The target is a DUF3572 domain-containing protein from Aureimonas ureilytica.

Target sequence: MRDRKTRSGKDAETIGIEALSFLASDQDLMQRFLDVTGIEADEVRTLVSHQSFFVGVLDFISAHEPTLMTFCGFAALQPDEVSNARRKLDAGW

Starting nanobody, numbered sequentially along the chain: QVQLQESGGGLVQAGGSLRLSCAASGSDIVILLSGWYRQAPGKEREFVATIAVFGRTNYADSVKGRFTISRDNAKNTVYLQMNSLKPEDTAVYYCAVLVLLFGGVISGSNYWGQGTQVTVSS

Predicted complex (target, then binder):
């Protein structure tokens, strides 16, 4: 129970950032994300300034249930917190 | 890879102010999230404040209205302005950053500072 309390305290932006960190913790998973989206690695530097990029990260994670459940364990989240975060980030355009 | 240099702690009377700084050094990094956490003796480390790469801030309820987190992107430095300090704010304050490293492949890492003591006397 390191550094994580309850999952109900995280905002959508933090969840998006932790999702990207989760991808970056697994080189194969990060590469699959880049391949599926057509994003080049060096473009990520610029894209992290945009909330829409994080919607894409959450969509990628959510498209494969085992990946989503692993991320939820990583971030101490319930799956519905991830879908709620995705919705909030997308609505913030 | 990344090193954090914290500064600004010390002894201050209740009602006073301090400004903590945390400078991140390292090449070819992007800081996604910066934050301050604190730990008082005999207590668990608790969240104080965060600031995201796109500027969104979050605060613990116990510090809202008194503390302000900010960053200087050119210096890779995050600050915590602490006003109206109370004895209950006495703790070791830790800077933490979540970064992406660009060195052939993208990788992510968390880094923690060594902590800086803040003591608020009544």
């Amino acid at each position: 129970m390191r550094d994580r309390k309850t999952r109900s305290g995280k905002d959508a932006e933090t969840i998006g950032i932790e999702a990207l960190s989760f991808l970056a913790s697994d080189q194969d998973l990060m590469q699959r994300f880049l391949d599926v989206t057509g994003i080049e690695a060096d473009e990520v530097r610029t894209l992290v300034s945009h909330q829409s990029f994080f919607v894409g990260v959450l969509d990628f994670i959510s498209a494969h249930e085992p990946t989503l459940m692993t991320f939820c364990g990583f971030a101490a989240l319930q799956p519905d917190e991830v879908s709620n975060a995705r919705r909030k980030l997308d609505a913030g355009w | 890879q990344v090193q954090l240099q914290e500064s600004g702690g010390g002894l201050v009377q209740a009602g006073g102010s301090l400004r903590l700084s945390c400078a991140a050094s390292g090449s070819d990094i992007v800081i996604l999230l910066s934050g301050w956490y604190r730990q008082a003796p005999g207590k668990e480390r608790e969240f104080v404040a965060t600031i995201a790469v796109f500027g969104r801030t979050n605060y613990a309820d116990s510090v809202k209205g008194r503390f302000t987190i900010s960053r200087d992107n050119a210096k890779n430095t995050v600050y915590l302005q602490m006003n109206s300090l109370k004895p209950e704010d006495t703790a070791v304050y830790y800077c933490a950053v979540l970064v992406l490293l660009f060195g052939g492949v993208i990788s992510g890492s968390n880094y923690w500072g060594q902590g800086t003591q803040v003591t608020v006397s009544s």

All structures and effects here come from computational predictions of the complex, not from measurements.

The first variant changes the binder's aspartate 28 to asparagine and leucine 100 to valine. Asp28 in CDR1 forms a salt bridge with target Arg45, and Leu100 in CDR3 rests against target Leu20. Predicted binding is greatly reduced, so neither mutation is kept. No reliable complex emerges; the lost charge, the shorter side chain or both may be responsible.

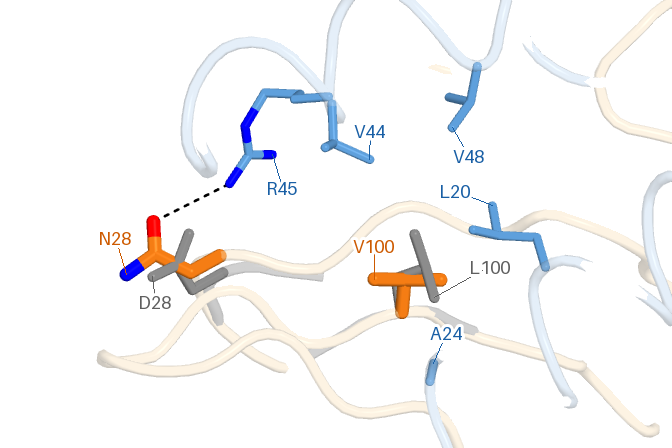
Leucine 100 to valine and aspartate 28 to asparagine, old side chains gray and new orange, with target residues including Leu20 and Arg45 in blue. Only one of the repeated predictions is pictured each time, with dashes for its possible hydrogen bonds; the text goes by what most predictions agree on, which may be fewer bonds.

Next come aspartate 28 to glutamine, again opposite target Arg45, and valine 105 to asparagine, where CDR3 touches target Gln27. Predicted binding is essentially unchanged, and the starting design stays. Both amides hydrogen-bond to the same partners, perhaps compensating for the old contacts, while binder Gly108 loses its backbone hydrogen bond to target Ala24.

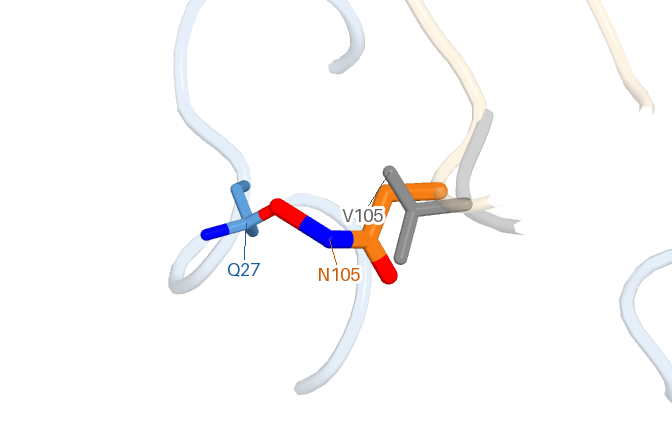
Valine 105 to asparagine beside target Gln27.

Leucine 32 to glutamine is paired with asparagine 58 to phenylalanine. Leu32 in CDR1 nestles against target Ile17, Leu20 and Val48, and Asn58 in CDR2 hydrogen-bonds to target Asp11. This is a far poorer predicted binder, with no dependable placement. Glutamine probably suits the hydrophobic patch badly, and phenylalanine cannot supply the hydrogen bond.

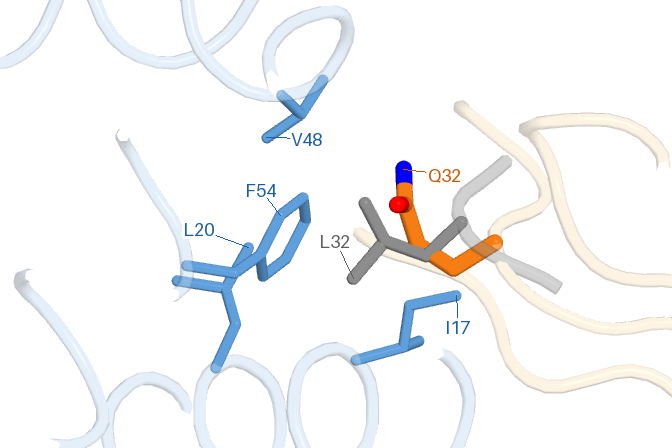
Leucine 32 to glutamine among target Ile17, Leu20 and Val48.

Isoleucine 106 to glycine alters a CDR3 residue lying against target Met30, Ala41 and Val44. The mutation is predicted to be severely damaging. The binder has no well-defined position, likely because glycine removes the hydrophobic contact and loosens the loop.

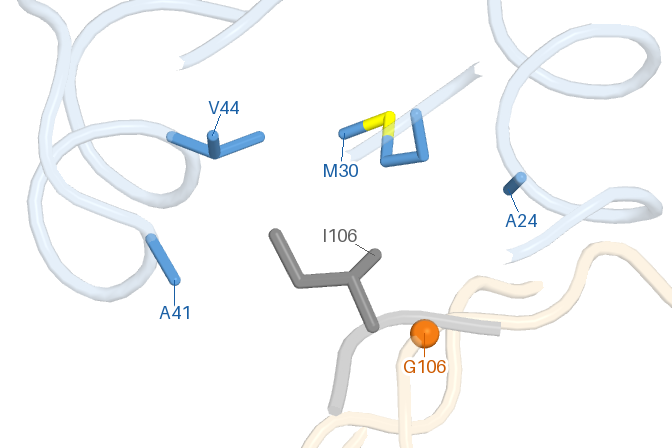
Isoleucine 106 to glycine near target Met30, Ala41 and Val44.

Another variant takes leucine 32 to phenylalanine and leucine 33 to phenylalanine. Both CDR1 leucines touch target Ile17, and the first also meets Leu20 and Val48. Predicted affinity decreases sharply. There is no trustworthy complex to inspect, but two rings may crowd the target helix.

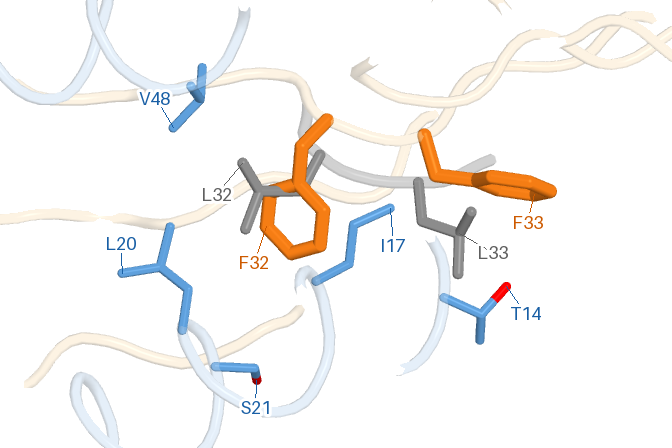
Leucines 32 and 33 to phenylalanine, facing target Ile17, Leu20 and Val48.

At the same hydrophobic patch, leucine 32 to tryptophan accompanies leucine 33 to methionine. Predicted binding is greatly reduced, and the binding mode is unresolved. Hydrophobicity alone seems insufficient here, and the bulky indole may not fit.

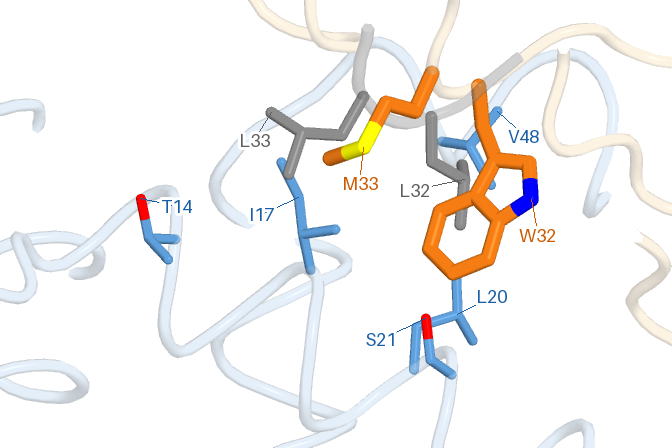
Leucine 32 to tryptophan and leucine 33 to methionine, facing target Ile17, Leu20 and Val48.

Arginine 56 to methionine replaces a CDR2 residue that lies along target Glu13 and forms a salt bridge with it. The mutation is predicted to be tolerated, with little change, and is not adopted. Methionine still touches Glu13, suggesting that the charge pair adds little.

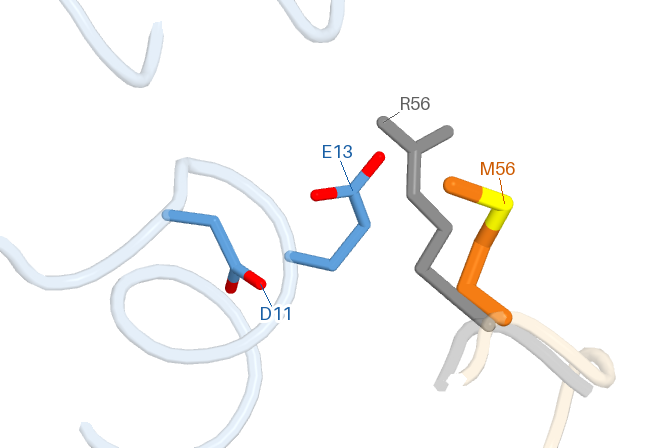
Arginine 56 to methionine beside target Asp11 and Glu13.

Valine 53 to phenylalanine comes with isoleucine 106 to valine. Val53 in CDR2 touches target Val48, while Ile106 covers target Met30, Ala41 and Val44. The result is a much poorer predicted binder. Phe53 reaches target Val48 and Ser49, and Val106 keeps its partners while adding a backbone hydrogen bond to target Gln27. Elsewhere, binder Arg56 meets target Asp11 and binder Val30 leaves target Arg45. These contacts do not readily explain so large a drop.

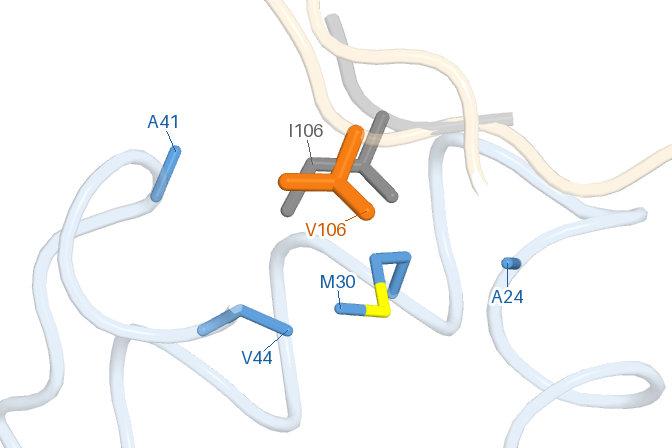
Isoleucine 106 to valine near target Met30, Ala41 and Val44.

Isoleucine 106 to valine recurs at that patch, now with asparagine 58 to histidine at the hydrogen bond to target Asp11. Predicted binding is about the same, and the starting design remains the best design so far. His58 preserves the bond. Val106 touches target Met30 and Ala41, loses Val44 and again makes a backbone hydrogen bond to Gln27. Its tolerance here points to Phe53 as the likelier problem in the previous variant.

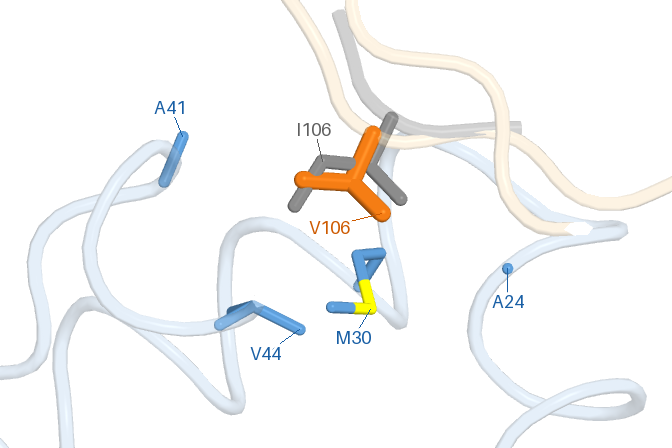
Isoleucine 106 to valine with target Ala24, Met30, Ala41 and Val44.

In CDR1, aspartate 28 to tyrosine and leucine 33 to glutamine replace the partners of target Arg45 and Ile17, respectively. Predicted affinity decreases. Tyr28 only grazes Arg45, and Gln33 hardly reaches target Thr14 and Ile17. New contacts from binder Phe54 to target His50 and binder Arg56 to target Asp11 apparently do not make up for this.

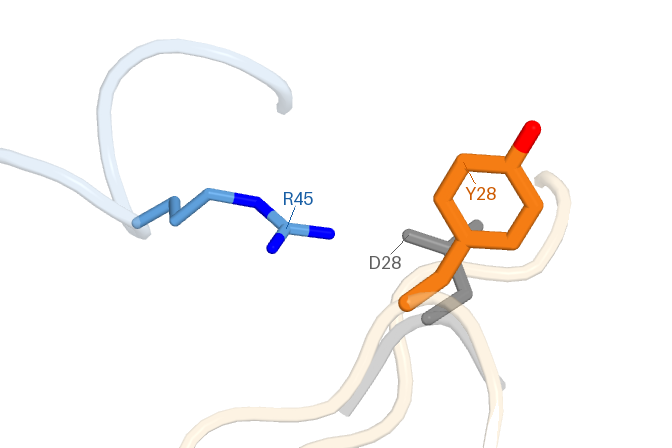
Aspartate 28 to tyrosine beside target Arg45.

Leucine 32 to phenylalanine, at the target's Ile17, Leu20 and Val48 patch, is combined with asparagine 58 to tryptophan, opposite target Asp11. The pair is predicted to be highly damaging and gives no convincing complex. Either ring could be too large for its site.

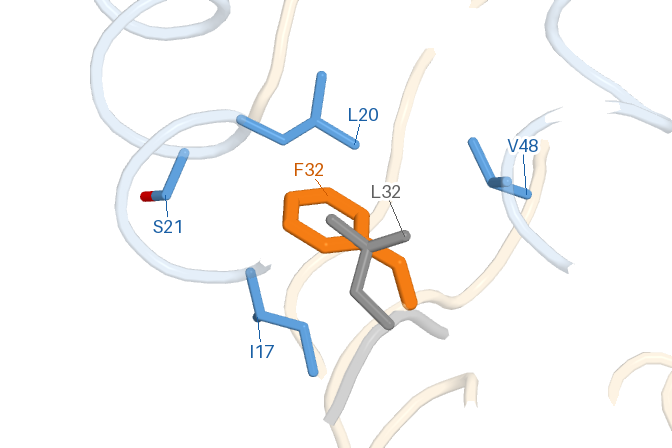
Leucine 32 to phenylalanine among target Ile17, Leu20 and Val48.

In CDR3, valine 105 to tyrosine joins glycine 108 to alanine. Val105 touches target Gln27, and Gly108 shares a backbone hydrogen bond with target Ala24. Predicted binding is improved, making this the best design so far, and both mutations carry forward. Tyr105 leans on Gln27, Ala108 trades the hydrogen bond for contact with target Ser21, and binder Arg56 reaches target Asp11. The larger side chains may cover the surface more fully, though their contributions cannot be separated.

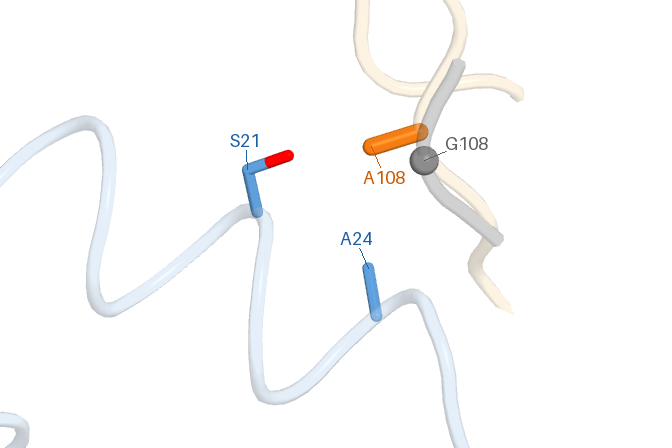
Glycine 108 to alanine near target Ser21 and Ala24.

On this background, valine 53 to methionine is tried with phenylalanine 102 to glutamine. Val53 meets target Val48, and Phe102 in CDR3 lies across target Val44 and Arg45. Predicted affinity decreases steeply, and both are discarded. No credible arrangement is found. Losing the aromatic surface may be costly, or methionine may be too long.

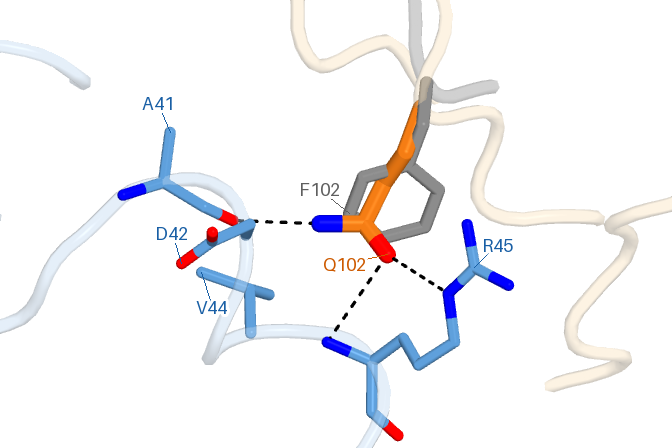
Phenylalanine 102 to glutamine beside target Val44 and Arg45.

The next variant changes phenylalanine 54 to serine and arginine 56 to serine in CDR2. In the best design so far, binder Phe54 touches the target's Glu13, Ile17, Gln51 and Phe54. Binder Arg56 contacts target Glu13 and Asp11, forming a salt bridge with the latter. This is a better predicted binder, and both serines are kept. Each hydrogen-bonds to Glu13, which now also touches binder Ala52. Small hydroxyl groups may suit this carboxylate and let the loop settle closer.

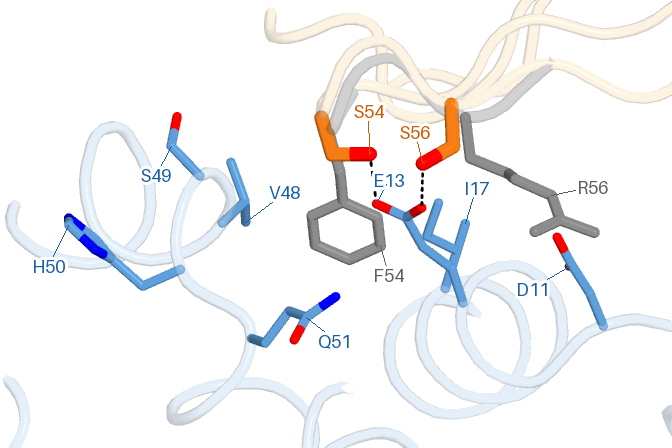
Phenylalanine 54 and arginine 56 to serine, with target Asp11, Glu13, Ile17 and Gln51.

Alanine 52 to leucine then alters that CDR2 contact with target Glu13. The mutation is predicted to be advantageous and is retained. Leu52 touches both Glu13 and target Ile17, so the gain plausibly comes from extending a hydrophobic side chain onto the helix.

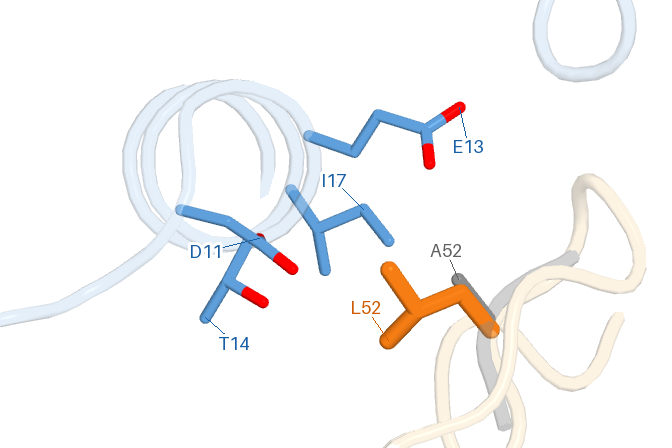
Alanine 52 to leucine against target Glu13 and Ile17.

Asparagine 58 to alanine and isoleucine 106 to threonine replace the hydrogen-bond partner of target Asp11 and the residue covering target Met30, Ala41 and Val44. Predicted binding is greatly reduced. The binder shifts: Ala58 meets target Ile17, Thr106 merely brushes target Ala41 and Asp42, and binder Phe102 loses target Val44. Either mutation may remove an anchor that holds the orientation.

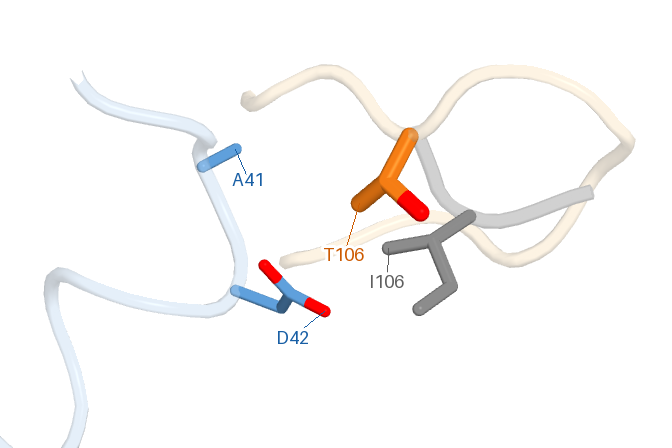
Isoleucine 106 to threonine near target Ala41 and Asp42, with the previous binder superimposed on the new placement.

The best design overall carries Leu52, Ser54, Ser56, Tyr105 and Ala108, and is a far better predicted binder than the starting nanobody.

Final sequence: QVQLQESGGGLVQAGGSLRLSCAASGSDIVILLSGWYRQAPGKEREFVATILVSGSTNYADSVKGRFTISRDNAKNTVYLQMNSLKPEDTAVYYCAVLVLLFGGYISASNYWGQGTQVTVSS

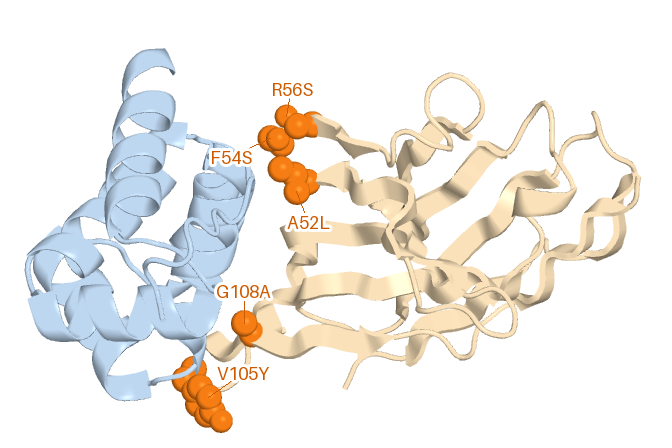
The final complex, target pale blue and binder pale orange, with side chains that differ from the start as orange spheres.

The predictions favor closely fitting hydrophobic side chains on the target's helices. Binder Leu32 covers target Ile17, Leu20 and Val48, supported by binder Leu52 at Ile17 and Leu100 at Leu20. Binder Phe102 lies on target Val44 and Arg45, and Ile106 on target Met30, Ala41 and Val44. Single mutations support Leu52 and Ile106, whereas evidence for the others comes from pairs. Binder Tyr105 and Ala108 are favored together, against target Gln27 and Ser21.

Near the target's charges, the predictions favor polar partners: serines at binder positions 54 and 56 for Glu13, asparagine or histidine at 58 for Asp11, and aspartate or glutamine at 28 for Arg45. The salt bridges appear replaceable. The predictions argue against glycine at 106 and, less certainly because the mutations are paired, against threonine there, aromatic or polar residues at 32, larger residues at 53, glutamine at 102, and phenylalanine, tryptophan or alanine at 58.